The starting design is an antibody Fv directed at a DUF1825 domain-containing protein from Kyanoviridae. It has no reliable modelled position on this target, so none of its residues can be assigned a contact. All structures and changes in binding described here are predictions, not measurements.

Target: MSFLDSEYVRASLVDIHELQEDIYKDVMRFPHMTDTEKYEHISKLEELLEKQKIMYTRVALSDDPEAIQIKENIVDAAKMLGVPGEVDPGTLFDSMYQTITRLKGMLEETLDD

Starting design: VH: EVQLVESGGGLVQPGGSLRLSCAASGLYLFLYSMRWVRQAPGKGLEWVSLIGLRDDTLYADSVKGRFIISRHNSKNILYLQMNSLRAEDTAVYFCARGYLGGILDVWGQGTAVTVSA VL: DIQLTQSPSFLSASVGDRVTITCRASQGVYILLAWYQQKPGRAPKLLIYAASTLQSGVPSRFSGSGSGTVFTLTISSLQPEDFATYYCQQNYIEPHTFGQGTKLEIK

A model of the two together, with the target as the first chain:
Amino acid sequence: MSFLDSEYVRASLVDIHELQEDIYKDVMRFPHMTDTEKYEHISKLEELLEKQKIMYTRVALSDDPEAIQIKENIVDAAKMLGVPGEVDPGTLFDSMYQTITRLKGMLEETLDD
Amino acid sequence: EVQLVESGGGLVQPGGSLRLSCAASGLYLFLYSMRWVRQAPGKGLEWVSLIGLRDDTLYADSVKGRFIISRHNSKNILYLQMNSLRAEDTAVYFCARGYLGGILDVWGQGTAVTVSA
Amino acid sequence: DIQLTQSPSFLSASVGDRVTITCRASQGVYILLAWYQQKPGRAPKLLIYAASTLQSGVPSRFSGSGSGTVFTLTISSLQPEDFATYYCQQNYIEPHTFGQGTKLEIK
């Protein structure tokens, strides 16, 4: 039975890929965004990480091509954030969440101004 | 192994039609934007068409109204229907997977199209 | 459409040389630029994306830099297998246009 036989899995993968496309297009534009736009961009990245974590849990350590692509997308997201030490997916997710939380905190401070 | 394999090229007279196919293995087309890129003999790469994740399409001005990109997700095949062919459409046609905002990280080998009388 | 102009269009160099190819965009594309290598009779191969990120399996002698409108591809020590035509592509605004190419020949 293929991993892609589930309609839920297919829809979730499309959502992940669309978010990745949106986030990737805006990565270099981030310094040119307003603080509100930056916050919305980072909120999309947080949403992506949540969806990736849930999907990774479902995939386990599968050798299926879909699973390999999901693992590659997680690594690419970490590269966009400049996160070091991508050896363990659990550690990688924690590092990415920490980075996002710090950035959101900085932006919330300026937005309250 | 991730592969894209094009087929359907050949010799055709001006005004004729061809349908190119791009069969995918090791990847699922519905997860990616897919592109056709062509290369005329001795020339550079020219963008032709794309189909996005929601089946939205875009065409180069030179082929708009004559070419139709489509895909069959369950067969995992991308198509390019080429109508009203002109001599300037002579090229090798590549299909390619768009990754992370249209980076073309997987390419087929290409299929040659020659349009001449 | 965004026009990409590569310089030089043709380059001849010896094995072991450091080679630099430049791509100039008609408007800013941030870091959304990719580099491809194409050998005669073959499909293009992705080398670099996001201006400076090396694609998996690409030798470390290849590097990219730049942002905005000017980008460079550098080969730090030219090898015989690097004889090819190199293309830049912007990934900012559809259509994702290509440069005209730089043909690299080994002396």

Residues are numbered sequentially along each chain, not by an antibody scheme. Each step edits the best design so far, called the reference, and is compared with it.

## Step 1: VH 26 and VL 30

The edits are G to L at position 26 of VH (CDR-H1) and Y to W at position 30 of VL (CDR-L1), both adding bulk. The variant ranks lower and is dropped. It too lacks a dependable placement, so contacts cannot explain the result.

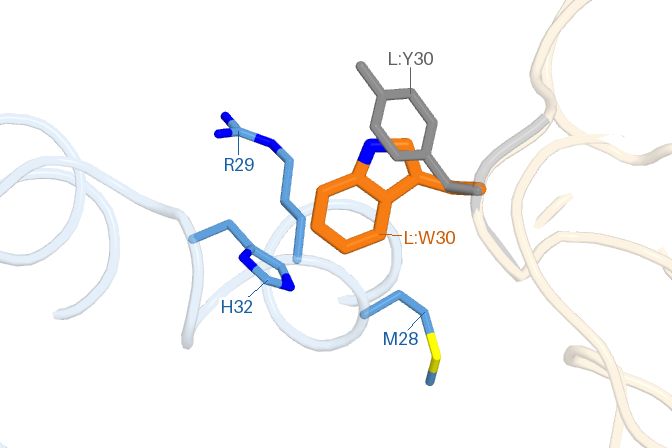
Y to W at VL position 30 near target M28, R29 and H32, with the reference overlaid on the new pose; in close-ups, old side chains are gray, new ones orange and target residues blue. Throughout, dashed lines are the polar contacts of just the one model drawn; the description keeps to bonds found in a majority of the models.

## Step 2: VH 31 and 32

CDR-H1 takes L to M at position 31 and Y to P at position 32. The pair is predicted to diminish binding and is discarded. No clear interface emerges. Proline removes an aromatic ring and restricts the backbone, which may disfavor a useful loop shape.

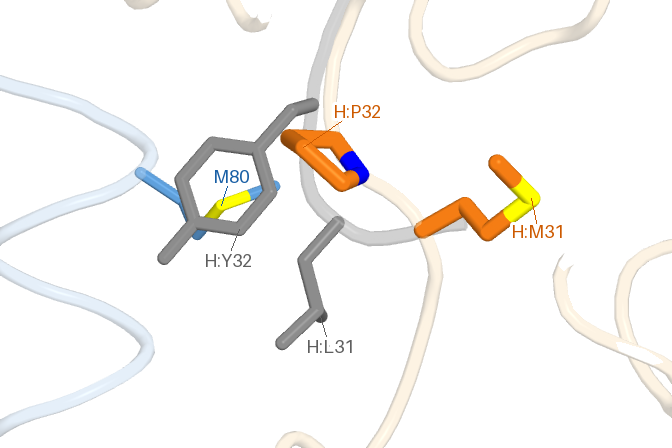
L to M at VH position 31 and Y to P at VH position 32 near target M80, with the reference overlaid on the new pose.

## Step 3: VH 27 and 101

In VH, L to I at position 27 moves a side-chain branch, and G to R at position 101 puts a long cation into CDR-H3. This design is predicted to bind worse, and the reference stands. The pose remains uncertain, though losing glycine's flexibility is one possible cost.

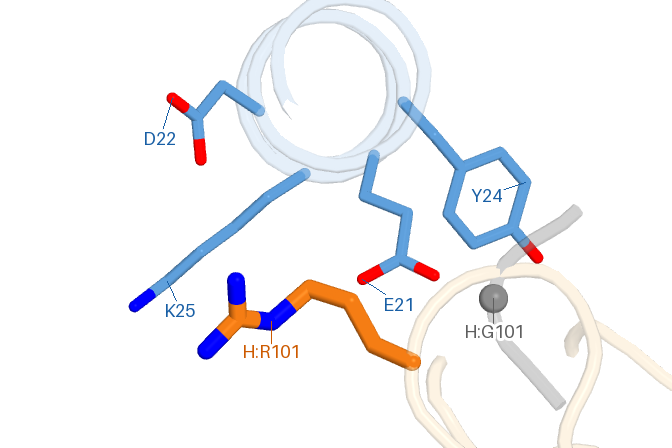
G to R at VH position 101, with target E21, D22, Y24 and K25.

## Step 4: VH 54 and 100

Aromatic rings enter VH through R to Y at position 54 (CDR-H2) and L to W at position 100 (CDR-H3). The result ranks lower and is not kept. The added ring surface yields no well-defined interface.

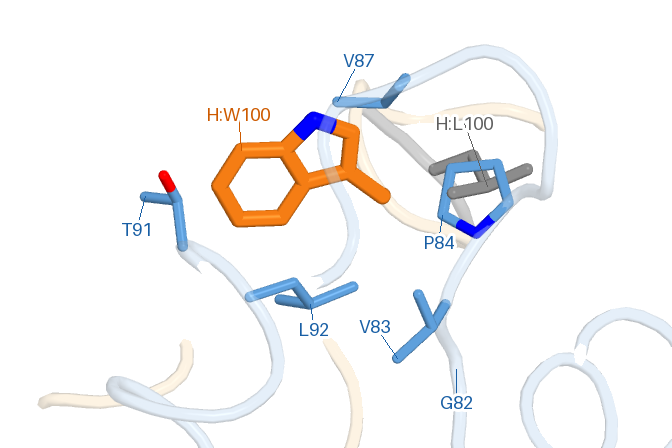
L to W at VH position 100 near target V83, P84, V87 and L92, with the reference overlaid on the new pose.

## Step 5: VH 53 and VL 50

L to H at position 53 of VH makes CDR-H2 more polar, while A to Y at position 50 of VL adds bulk to CDR-L2. Predicted binding worsens, so neither is retained. Without a trustworthy pose, the cause is unknown.

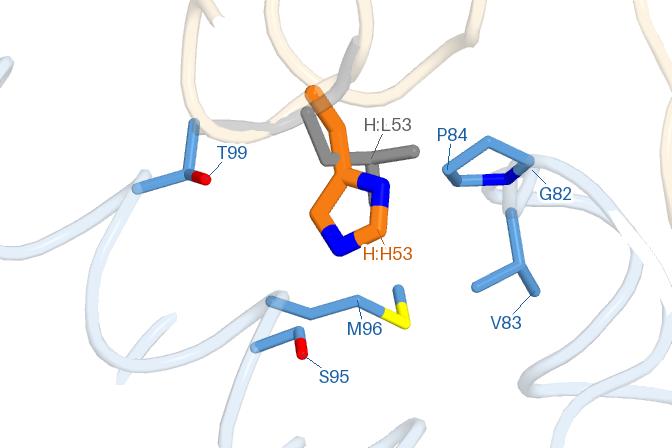
L to H at VH position 53 near target V83, P84, M96 and T99, with the reference overlaid on the new pose.

## Step 6: VH 101 and VL 30

G to E at position 101 of VH adds a negative charge, and Y to R at position 30 of VL a positive one. The variant ranks below the reference and is set aside. Its placement is too uncertain to assign either charge a partner.

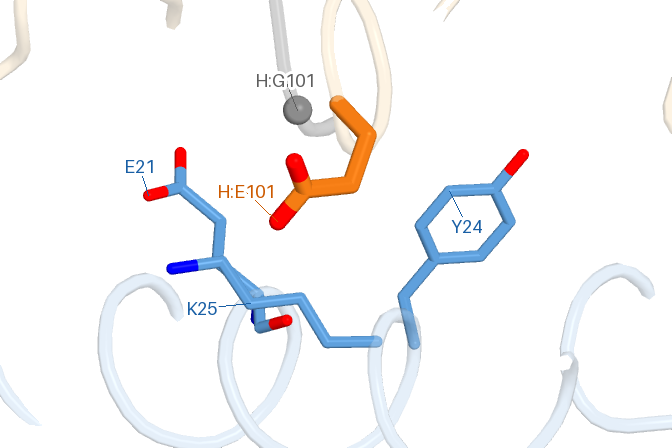
G to E at VH position 101, with target E21, Y24 and K25.

## Step 7: VH 27 and 101

VH receives L to P at position 27 and G to S at position 101. Together they are predicted to diminish binding, and both are dropped. Each narrows the available backbone conformations, which may matter, but the complex remains ill-defined.

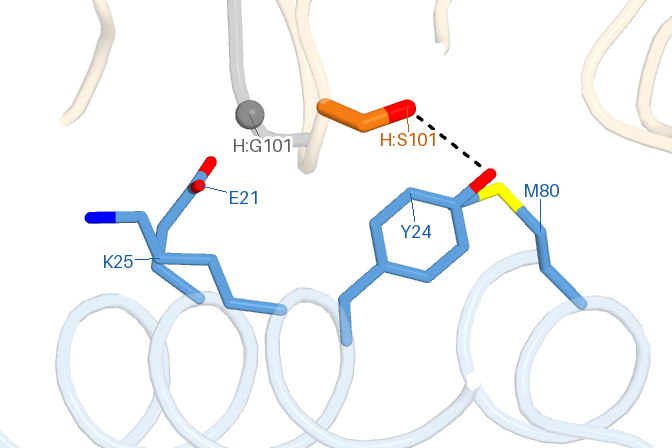
G to S at VH position 101, with target E21, Y24, K25 and M80.

## Step 8: VH 54 and VL 30

R to L at position 54 of VH removes a charge, and Y to F at position 30 of VL removes a hydroxyl. This more hydrophobic design ranks lower, leaving the reference unchanged. It finds no definite site on the target.

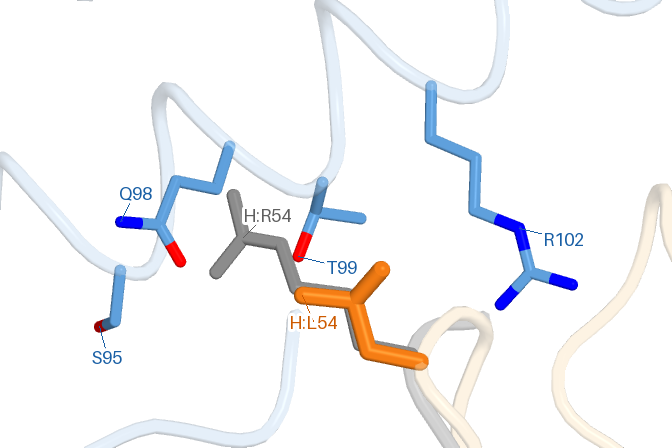
R to L at VH position 54 near target S95, Q98, T99 and R102, with the reference overlaid on the new pose.

## Step 9: VH 54 and VL 92

R to H at position 54 of VH and Y to Q at position 92 of VL (CDR-L3) install smaller polar side chains. The design is predicted to bind worse and is discarded. No reliable contacts are available to say why.

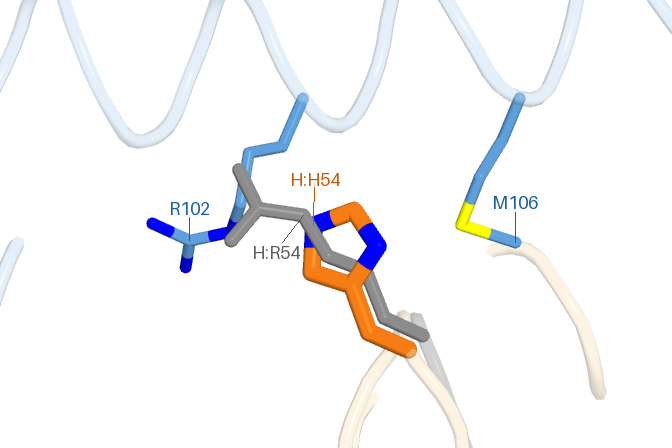
R to H at VH position 54 near target R102 and M106, with the reference overlaid on the new pose.

## Step 10: VH 99 and 101

CDR-H3 becomes more polar with Y to N at position 99 and G to R at position 101. The variant ranks lower and is not kept. Its pose is unsettled, and although the arginine recurs from step 3, neither step isolates its effect.

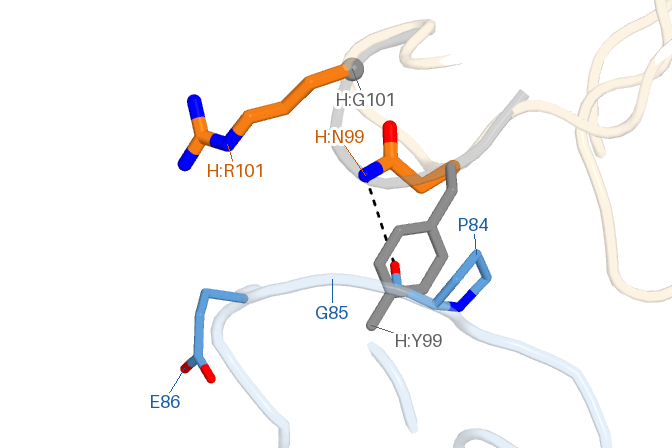
Y to N at VH position 99 and G to R at VH position 101 near target P84, G85 and E86, with the reference overlaid on the new pose.

## Step 11: VH 32 and VL 92

Two tyrosines are replaced, by Y to H at position 32 of VH and Y to D at position 92 of VL. The design ranks far higher and becomes the reference.

The Fv now has a defined pose. VL D92 forms a salt bridge and a backbone hydrogen bond with target R29, while VH H32 only grazes target H17. Pairing a carboxylate with arginine plausibly helps locate the binder, but removing the larger ring at VH 32 may also help, and the two effects cannot be separated.

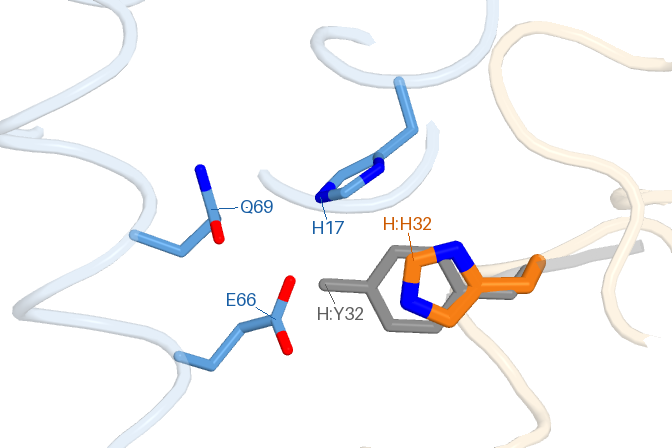
Y to H at VH position 32, with target H17, E66 and Q69.

## Step 12: VH 54 and VL 49

The edits are R to L at position 54 of VH and Y to V at position 49 of the VL framework. VH R54 rests against target V14 and forms salt bridges with target D15 and E18; VL Y49 brushes target Y24. The pair is predicted to diminish binding and is dropped.

VH L54 still meets target V14 but cannot pair with the acids, and VL V49 makes no consistent contact. VH F30 and L31 leave target V14, and VH L31 also exchanges target H17 for Q69 and I70. VH Y28 gains a backbone hydrogen bond with target Q69. The lost salt bridges are the likeliest cost.

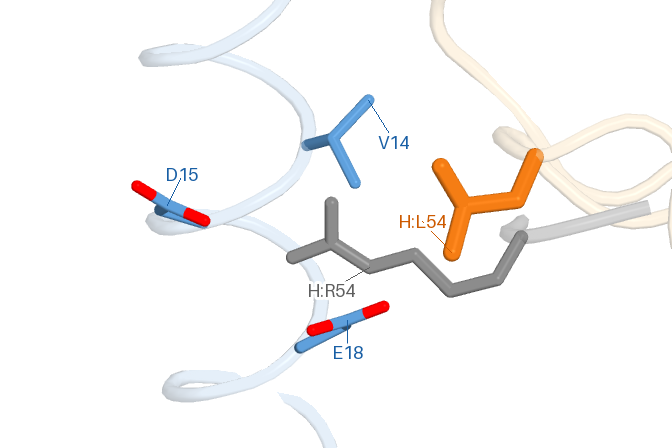
R to L at VH position 54, with target V14, D15 and E18.

## Step 13: VH 32 and 53

VH takes H to K at position 32 and L to R at position 53. The histidine lightly touches target H17, and the leucine lies against target H17 and E18. Predicted binding is essentially unchanged, so the reference stays.

VH R53 preserves that packing and adds salt bridges with target E18 and E21. VH K32 skims target H17 and E66, and VH F30 loses target L4. The new ion pairs may merely repay that loss and the cost of stripping water from the charges.

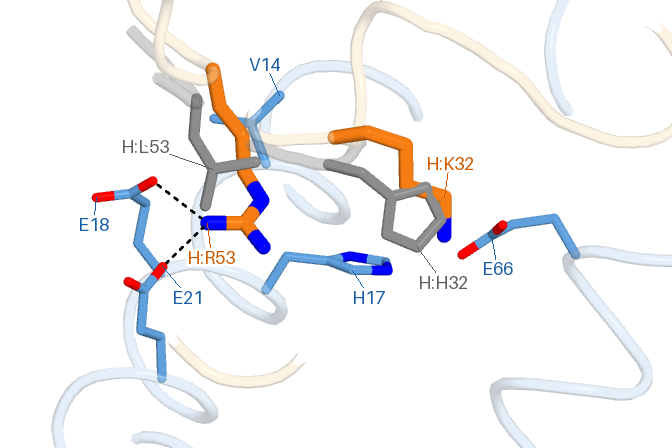
L to R at VH position 53 and H to K at VH position 32, with target V14, H17, E18, E21 and E66.

## Step 14: VH 100 and VL 92

L to R at position 100 of VH accompanies D to E at position 92 of VL. The leucine sits against target Q20 and Y24, and the aspartate pairs with target R29. The variant is predicted to bind far worse and is discarded.

The defined pose is lost altogether. Arginine probably suits the leucine's packing site poorly, since a charge is costly to bury. Glutamate retains the VL charge, but its extra length could also contribute.

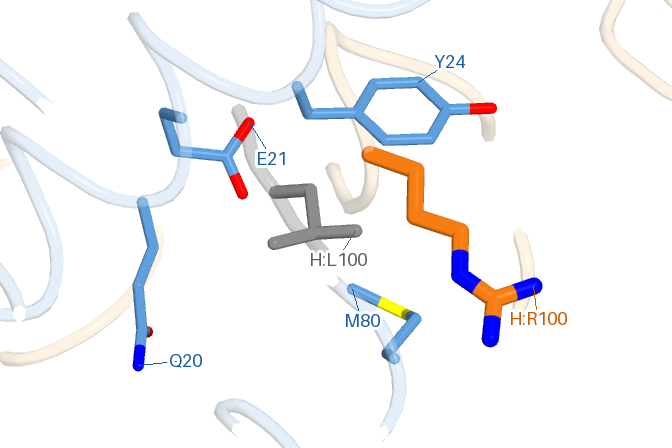
L to R at VH position 100, with target Q20, E21, Y24 and M80.

## Step 15: VH 58 and 99

The VH edits are L to E at position 58 (CDR-H2) and Y to K at position 99. Neither old residue contacts the target consistently. The pair is predicted to boost binding greatly, and both edits enter the reference.

VH K99 lies against target M80, presumably through its hydrocarbon stem, while VH E58 has no lasting partner. VH Y28 moves from target L4 to P65 and Q69, gaining a backbone hydrogen bond with the latter, and VH F30 releases target R10 and V14. The edited residues' own contacts hardly explain so large a gain, which may instead reflect this reseating of CDR-H1. Neither edit can be credited alone.

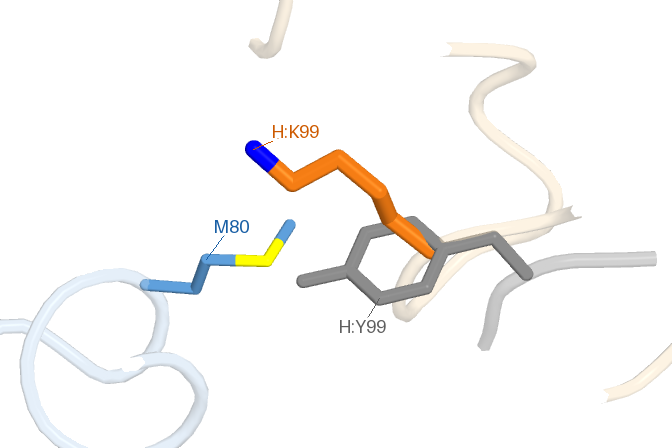
Y to K at VH position 99, with target M80.

## Step 16: VH 101 and VL 92

G to A at position 101 of VH is combined with D to K at position 92 of VL. In the current reference, the glycine makes a backbone hydrogen bond with target E21, and the aspartate makes one with target K25. The variant ranks about level and is not adopted.

VH A101 keeps its bond and also meets target Y24, whereas VL K92 has no stable contact. VH H32 gains packing with target Q69 and a hydrogen bond to target N73, and VH K99 gains a salt bridge with target D76. Meanwhile VH R54 loses target D15, VL Y30 loses target H32, and VL L32 loses target M28. These changes appear to cancel, and the acid at VL 92 seems dispensable in this setting.

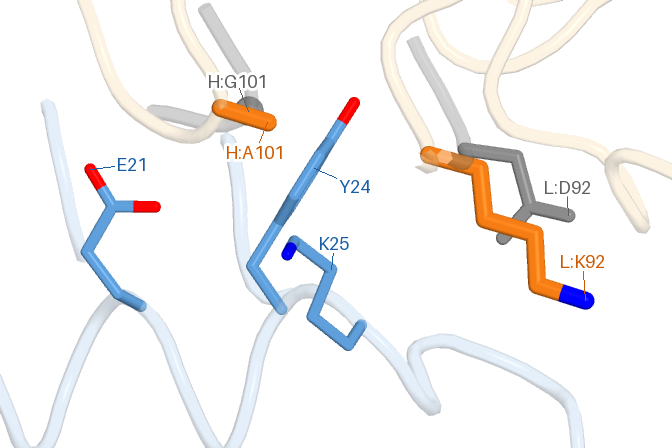
G to A at VH position 101 and D to K at VL position 92, with target E21, Y24 and K25.

## Step 17: VH 33 and 54

VH receives S to R at position 33 and R to Y at position 54. The serine has no regular partner, while the original arginine engages target V14, D15 and E18. The design ranks lower and is not kept.

VH R33 only just reaches target E21. VH Y54 retains the packing against target V14 but forfeits the salt bridges. As in step 12, this suggests that packing alone cannot replace the positive charge here.

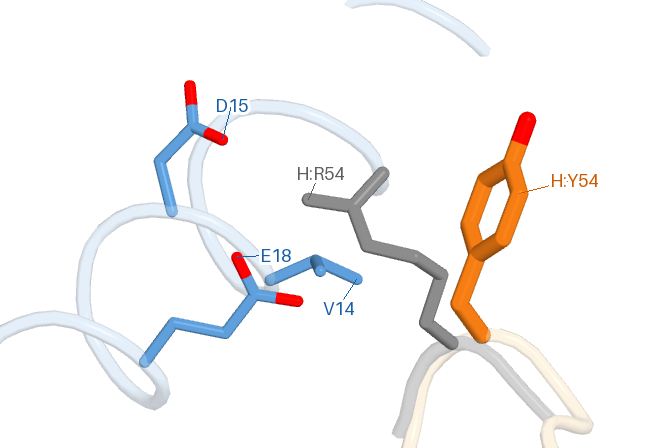
R to Y at VH position 54, with target V14, D15 and E18.

## The final design and its interface

The best design is that of step 15, which ranks far above the start and has a confidently predicted interface. It carries Y to H at position 32, L to E at position 58 and Y to K at position 99 in VH, and Y to D at position 92 in VL.

Final design: VH: EVQLVESGGGLVQPGGSLRLSCAASGLYLFLHSMRWVRQAPGKGLEWVSLIGLRDDTEYADSVKGRFIISRHNSKNILYLQMNSLRAEDTAVYFCARGKLGGILDVWGQGTAVTVSA VL: DIQLTQSPSFLSASVGDRVTITCRASQGVYILLAWYQQKPGRAPKLLIYAASTLQSGVPSRFSGSGSGTVFTLTISSLQPEDFATYYCQQNDIEPHTFGQGTKLEIK

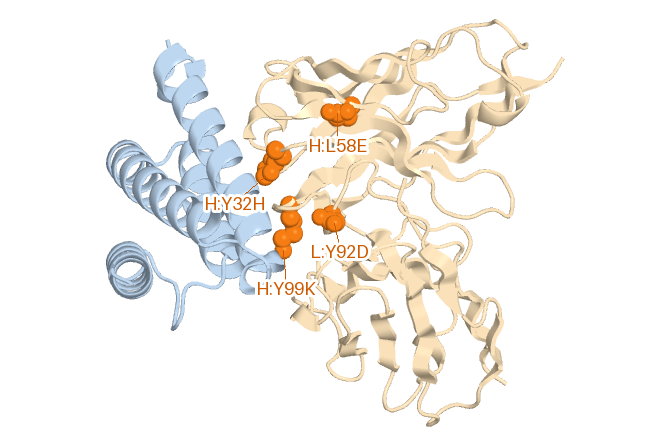
The whole final complex, with the target pale blue, the binder pale orange and side chains that differ from the start as orange spheres.

The predictions favor broad nonpolar packing across the target's helices. VH L100 nestles among target Q20, E21, Y24, A77, M80 and L81, a site suited to an aliphatic side chain. Nearby, VH K99 and VL Y49 cover target M80, and VH I103 and VL L32 cover target Y24. VL I31, L32 and A50 meet target M28, and VL Y30 lies against target R29 and H32. The aromatic and aliphatic side chains of VH Y28, F30 and L31 span target L4, L13, P65, E66, Q69 and I70, while VH L53 rests on target V14 and H17.

Among polar contacts, the predictions favor arginine at VH 54, facing target D15 and E18, and a small residue at VH 101, hydrogen bonded through the backbone to target E21. They also favor the combinations that replace tyrosine with polar or charged residues at VH 32, VH 99 and VL 92. They disfavor neutralizing VH 54 or placing a charge at VH 100, and extra salt bridges bring no automatic gain. Because every step pairs two edits, each single-position preference remains an inference.